An aspartate sits on a loop of our target, an Hpt domain-containing protein, just ahead of a helical stretch of isoleucine and leucines. Further along come a tyrosine and a pair of arginines.

Here is the target: MTEFSGGDDPILRELLPGYLARREEELKMLDEALKNKDFSTLRTIGHNLFGSGGAYGLIRVSELGRQLEVAAQQADSEEIQSTIQQMREFLSNLSI

And here is our starting nanobody: EVQLVESGGGLVQAGGSLRLSCVASGIIIEDHALAWYRQPPGNERDWVATIKGDRISYADSVKGRFTVSRDNAKNTLYLQMNSLEPEDTATYYCWDYDDEIWGQGTLVTVSS

This is the structural model for those sequences.
């Protein structure tokens, strides 16, 4: 399991399960947005992931958010799909 | 629509004090987990403090100098910053963990 640092803020450690649950639900939104070629929604979610991941000490979420944002700006459906899959795998391995 | 609007930033000399405000609309801030973050020029956003209910936590770099408070009647979150240092120079952001939304930020510049 990848080391994540939520240890700076005990309140953050309490909030983390809710954040991760919302990310699981969000994967469905990402899949639907890609199916509909809704690159504006994909870019917005990517931007928000980039901004929020660091707030939870989850650098990988921020990295994937930035990757998603850039891919959505380029309408690169293959890269978007790859990014969604990487997020799915990350969340799956982090569930404890 | 949920909105967070920061204000109170400005130029202050080292050793000085400043109080930031984050006015919220579309939520009742008492019910939410909220935080202050800051982004120094050319750097990533750093956590400053979190408040949820009666509990408040602070980053080590600001403990003893910064204080978070809430005014529920005004739906406003405050950050009182004392003993300011040039390293505190940053754009300060209000963050809502429940809605996952940032304010637009307020710039604080601390001169030596």
């Amino acid at each position: 399991m990848t080391e994540f640092s939520g240890g700076d803020d005990p309140i953050l450690r309490e909030l983390l399960p809710g954040y991760l649950a919302r990310r699981e639900e969000e994967l469905k939104m990402l899949d639907e947005a890609l199916k509909n070629k809704d690159f504006s929604t994909l870019r917005t979610i990517g931007h928000n992931l980039f901004g929020s991941g660091g707030a939870y000490g989850l650098i990988r979420v921020s990295e994937l958010g930035r990757q998603l944002e850039v891919a959505a700006q380029q309408a690169d459906s293959e890269e978007i799909q790859s990014t969604i899959q990487q997020m799915r795998e990350f969340l799956s391995n982090l569930s404890i | 629509e949920v909105q967070l609007v920061e204000s109170g930033g400005g130029l202050v000399q080292a050793g000085g004090s400043l109080r930031l405000s984050c006015v919220a609309s579309g939520i009742i801030i008492e019910d939410h987990a909220l935080a202050w973050y800051r982004q120094p020029p050319g750097n990533e956003r750093d956590w400053v403090a979190t408040i949820k209910g009666d509990r408040i936590s602070y980053a080590d770099s600001v403990k003893g100098r910064f204080t978070v408070s809430r005014d529920n009647a005004k739906n406003t979150l405050y950050l009182q910053m004392n003993s300011l240092e040039p390293e505190d120079t940053a754009t300060y952001y209000c963050w809502d963990y429940d809605d996952e939304i940032w304010g637009q930020g307020t710039l604080v510049t601390v001169s030596s």

Every structure and outcome you'll meet is computed, with nothing measured at the bench. Numbering runs sequentially along each chain, without an antibody scheme.

We begin with K52→R and Y97→I. In CDR2, K52 rests on target I11 and L15 and pairs with E14. In CDR3, Y97 touches target L15, A55 and Y56, hydrogen-bonding to the A55 backbone. Once these edits are in, predicted affinity is higher, and this becomes the current lead. R52 keeps the nonpolar contacts without the salt bridge, while I97 lies against target L12 and L15. A branched hydrocarbon may suit those leucines, though either edit could be responsible.

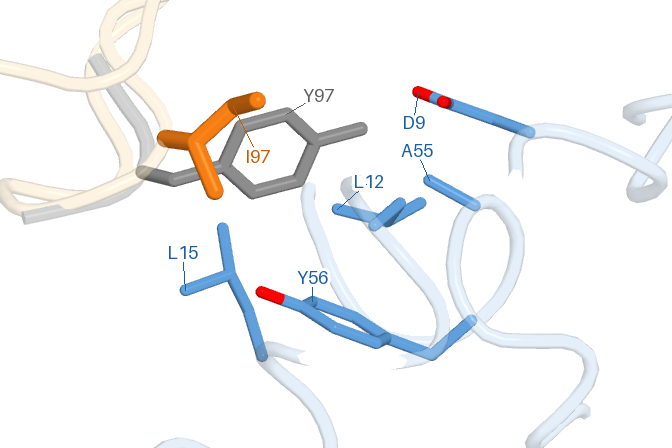
Y97→I, with the old side chain gray, the new one orange, and target D9, L12, L15, A55 and Y56 blue. These views use one predicted model apiece and draw its polar contacts as dashes; some don't hold up in repeat predictions, and the text doesn't count them.

Now take D31→L and R52→K. D31, in CDR1, has no stable partner, while R52 touches target I11 and L15. The pair is likely a wash, so the current lead stays. L31 finds no partner either, and lysine covers the same residues as arginine.

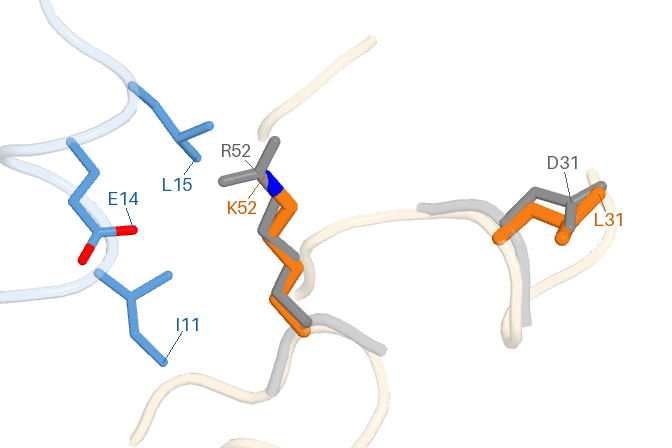
R52→K and D31→L, with target I11, E14 and L15.

Next come T50→K and R55→M, both in CDR2. T50 hydrogen-bonds to target D9 and touches I11; R55 touches target I11 and pairs with E14. Relative to the current lead, this is predicted to be a far poorer binder. K50 forms a salt bridge with target D9 and reaches L12, while M55 loses steady contact. Perhaps lysine is too long here, despite its complementary charge.

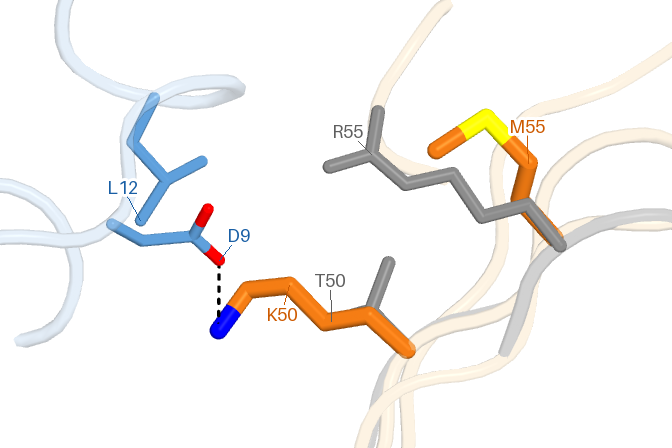
T50→K and R55→M near target D9 and L12, with the old binder laid onto the new pose.

What about S57→D with E100→R? S57, in CDR2, hydrogen-bonds to target D9 and touches P10 and I11. E100, in CDR3, lies against target Y19 and forms salt bridges with R22 and R23. The prediction classes this variant as strongly affinity-reducing. No reliable bound arrangement emerges, plausibly because each edit brings like charges together.

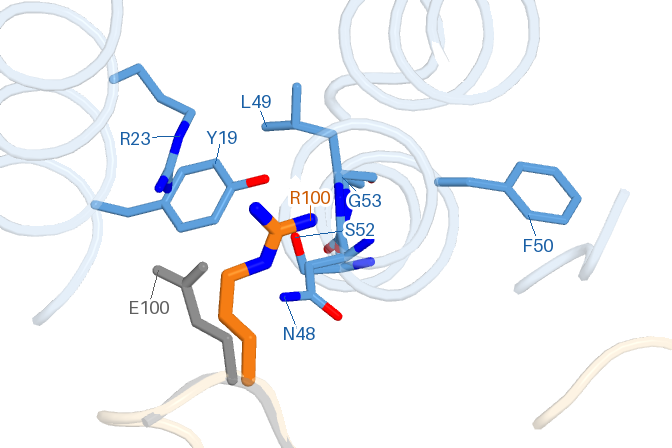
E100→R laid onto the earlier pose, near target Y19, R23, N48 and S52.

Consider I97→V and E100→Q, which shorten the residue on target L12 and L15 and neutralize the one facing the target arginines. With both in place, predicted affinity is much lower. V97 retains only target L12. Q100 keeps target Y19 and hydrogen-bonds to S52, which probably cannot replace the lost salt bridges.

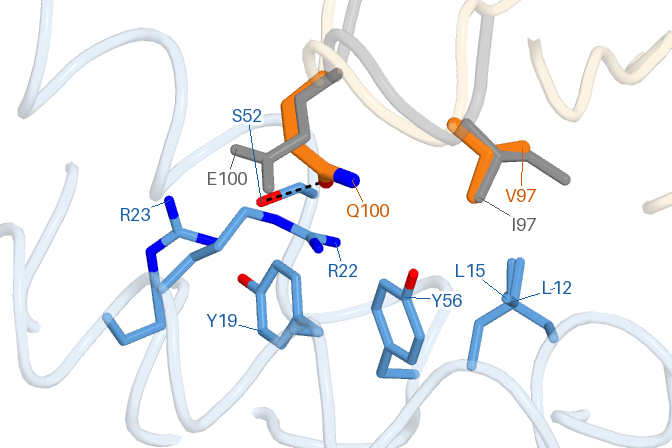
E100→Q and I97→V, with target L12, L15, Y19, R22, R23 and S52.

T50→V removes the hydroxyl that bonds to target D9, and its companion, E100→D, shortens the acid reaching target R22 and R23. Together they are likely a large setback. The binder shifts, with V50 against target I11 and L12. D100 pairs only with target R23 and lies near the negative E26, so reach may matter as well as charge.

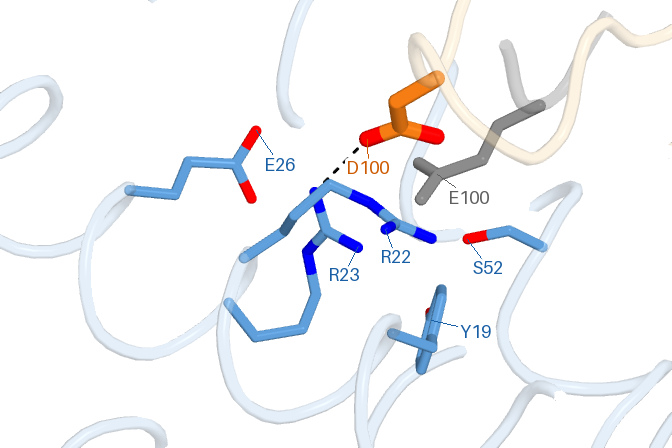
E100→D, with target Y19, R22, R23, E26 and S52.

Now we try T50→S, beside target D9 and I11, and I97→L, on the target leucines. Against the current lead, we get a poorer predicted binder. Yet S50 keeps the hydrogen bond, and L97 touches both leucines. Some framework contacts with the target's N-terminus go, but the local contacts offer little explanation.

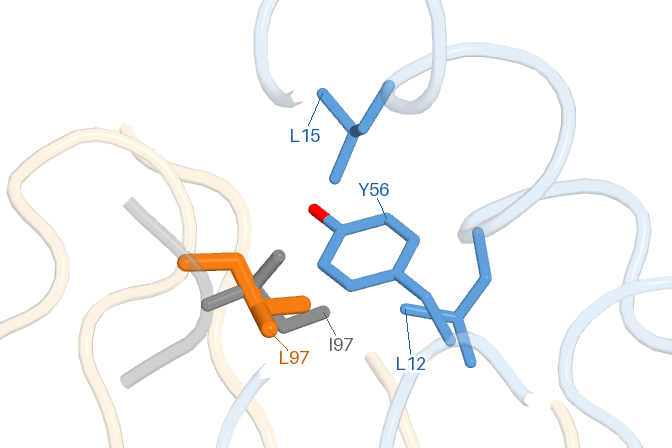
I97→L, with target L12, L15 and Y56.

R55→N and E100→D alter the partners of target E14 and of the target arginines, respectively. The computed verdict is affinity-reducing. The binder moves, and N55 has no lasting contact. D100 touches target Y19, bonds to S52 and pairs with R23, but again misses R22, which may be part of the cost.

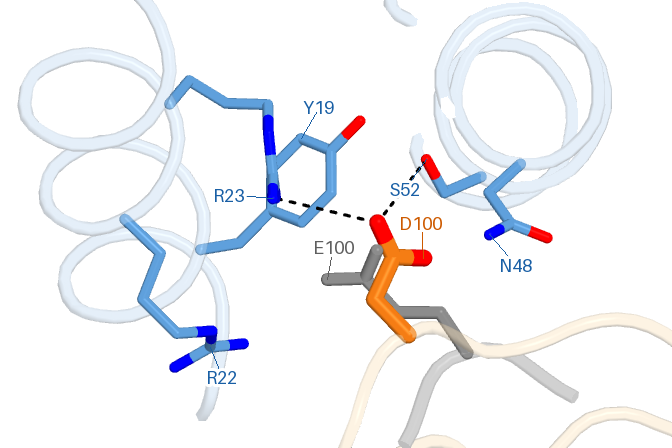
E100→D, with target Y19, R22, R23, N48 and S52.

Turn to T50→A and W95→V. T50 bonds to target D9, and W95, in CDR3, spans target L12, S52, A55 and Y56. After these edits, affinity is expected to be far lower. The binder repositions, A50 touches only target I11, and V95 holds nothing steadily. Presumably valine cannot fill the space of an indole ring, and alanine has no hydroxyl to offer.

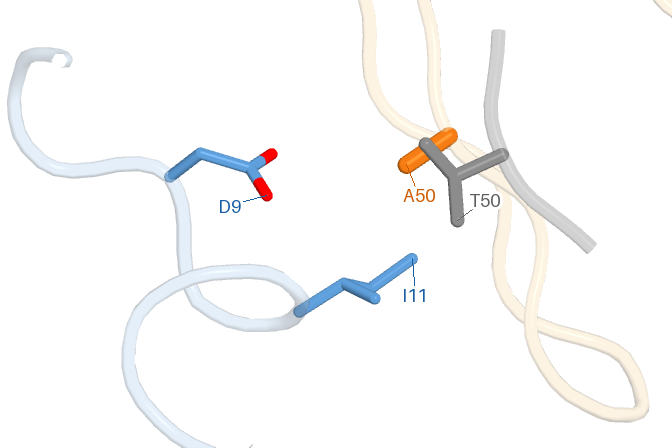
T50→A, with target D9 and I11.

Suppose we combine R52→F, on target I11 and L15, with E100→R, opposite target R22 and R23. This is likely a major setback. The complex cannot be modelled with confidence, so I can only infer that arginine facing arginines is unfavorable.

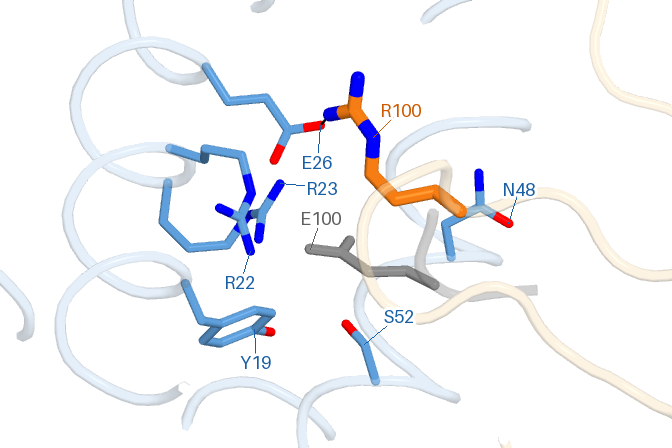
E100→R, with target Y19, R22, R23 and E26.

Here are R55→E and D98→Y. R55 pairs with target E14, while D98, in CDR3, just grazes target R22. Compared with the current lead, the variant is predicted to bind less well. Y98 gains contact with target L15, but E55 sits near target E14, and that repulsion may outweigh the added packing.

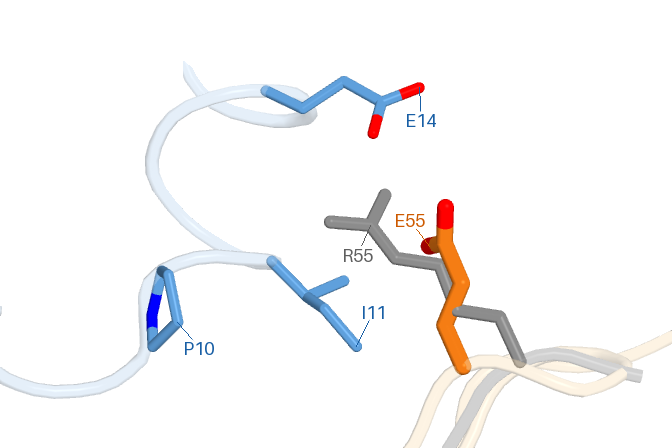
R55→E, with target P10, I11 and E14.

Within CDR2, we pair R52→F, on target I11 and L15, with S57→R, at a hydrogen bond to target D9. The prediction falls in the affinity-reducing class. F52 keeps only target I11, and R57 merely brushes target P10 and I11. A long side chain seems unable to reproduce serine's close bond to the aspartate.

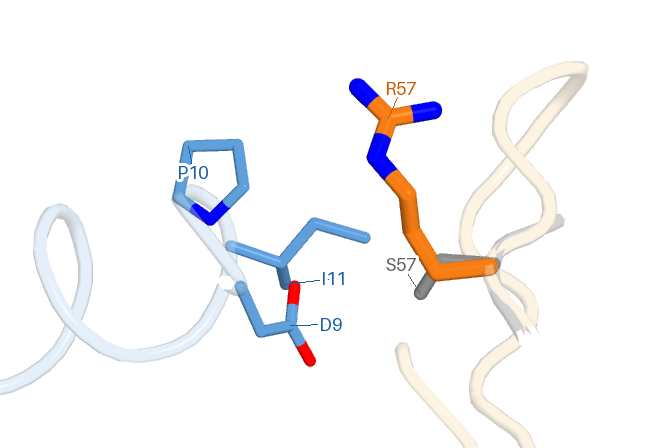
S57→R near target D9, P10 and I11, with the old binder laid onto the new pose.

Take T50→E, next to target D9, and I97→S, on target L12 and L15. Once they are in the sequence, computed affinity drops sharply. There is no dependable structure to inspect, but an acid beside an acid and a small polar group against leucines are both plausible liabilities.

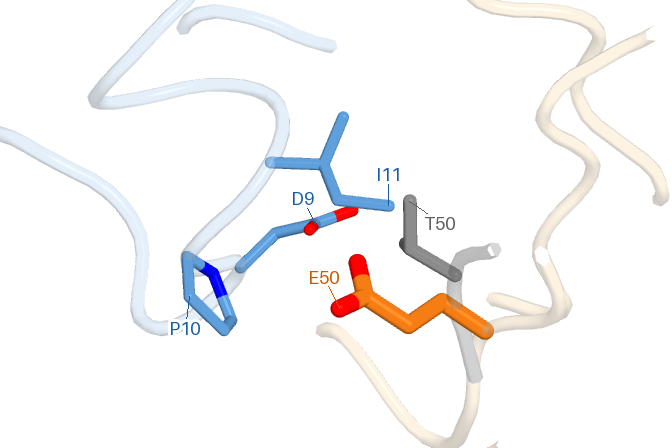
T50→E, with target D9, P10 and I11.

R52→I and S57→Y return us to the residues covering target D9, P10, I11 and L15. They are likely a big step backward. In a shifted pose, I52 has no stable contact, Y57 touches only target P10, and binder R55 lets go of target I11 and E14. Tyrosine's bulk may be displacing CDR2.

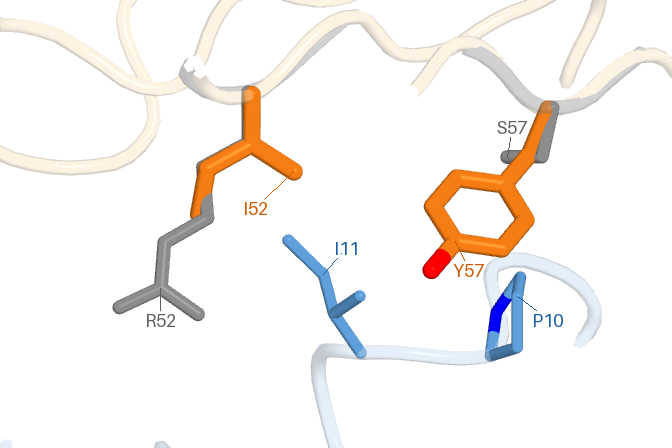
S57→Y and R52→I near target P10 and I11, with the old binder laid onto the new pose.

How about R55→L, by target I11 and E14, with I97→Q, on the target leucines? Relative to the current lead, they make a much poorer predicted binder. No convincing placement is found. Putting a polar amide against leucines could be costly, though we cannot separate the edits.

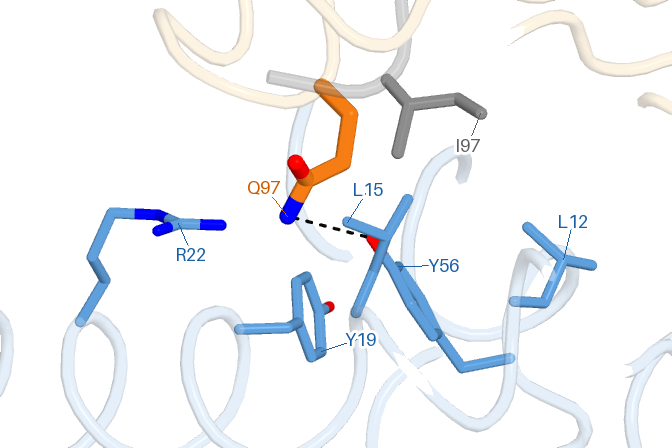
I97→Q, with target L12, L15, Y19, R22 and Y56.

Now consider A33→M and R55→F. A33, in CDR1, scarcely reaches target L15, and R55 meets target I11 and E14. The computed classification is strongly affinity-enhancing, and this variant becomes the current lead. M33 rests on target I11, while F55 has no steady partner. The binder shifts, bringing its framework Y37 onto target A55 and its R45 onto target G51 and G54. Methionine's reach or the new seating may explain the gain, but neither edit is tested alone. Evidently the E14 salt bridge is dispensable here.

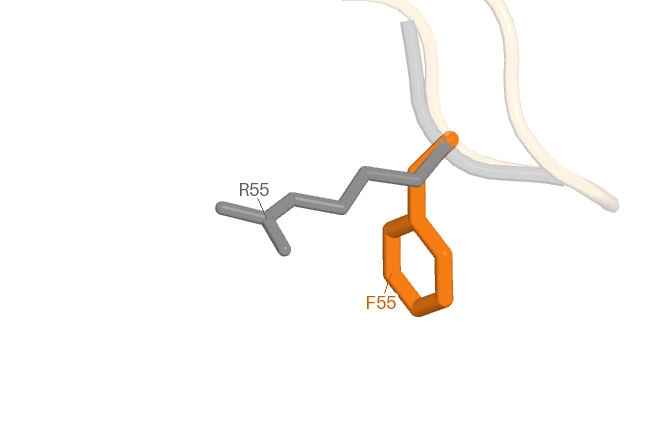
R55→F, with the old binder laid onto the new pose and no target residue near enough to draw.

On that background we try W95→H and E100→D. W95 still spans target L12, S52, A55 and Y56, and E100 engages target Y19, R22 and R23. With these edits, expected affinity is much lower. No trustworthy pose results; the smaller ring and shorter acid may both fall short of their partners.

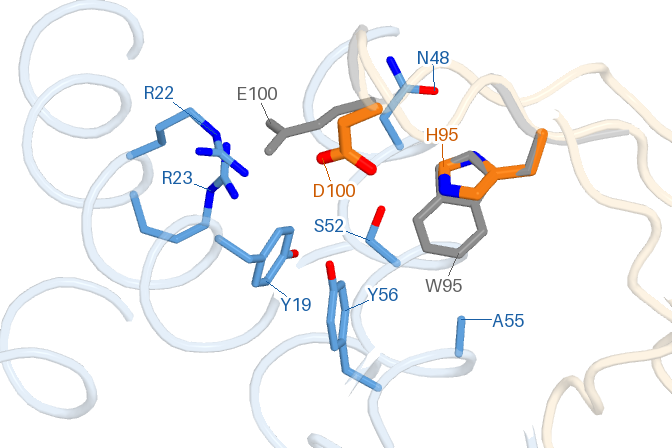
E100→D and W95→H laid onto the earlier pose, near target Y19, R22, R23, S52, A55 and Y56.

The best design overall therefore carries A33→M, K52→R, R55→F and Y97→I, and is predicted to bind far better than the start.

Its sequence is: EVQLVESGGGLVQAGGSLRLSCVASGIIIEDHMLAWYRQPPGNERDWVATIRGDFISYADSVKGRFTVSRDNAKNTLYLQMNSLEPEDTATYYCWDIDDEIWGQGTLVTVSS

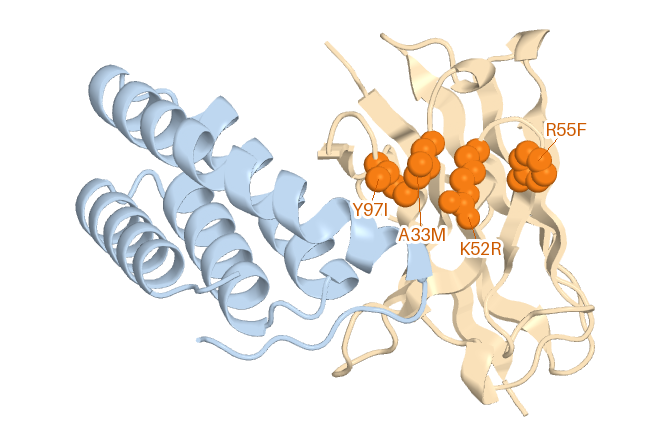
The final complex, with the target pale blue, the binder pale orange and the edited side chains as orange spheres.

So what does this target want? Remembering that the edits come in pairs, the predictions favor glutamate at binder position 100, long enough for both target R22 and R23, and tryptophan at binder 95, spread across target L12, S52, A55 and Y56. Near target D9 they favor small hydroxyl side chains, the binder's T50 and S57. They lean toward hydrophobic residues by the target's I11 and leucines, with methionine at binder 33 and isoleucine at 97, although I97 is not among the final design's main contacts. The framework carries part of the interface too, with binder W47 on the aspartate's loop and W102 against target N48, G51, S52 and A55.

The predictions argue against shortening, neutralizing or reversing the binder's E100, shrinking its W95, making position 97 polar, or putting bulky or acidic side chains at 50 and 57.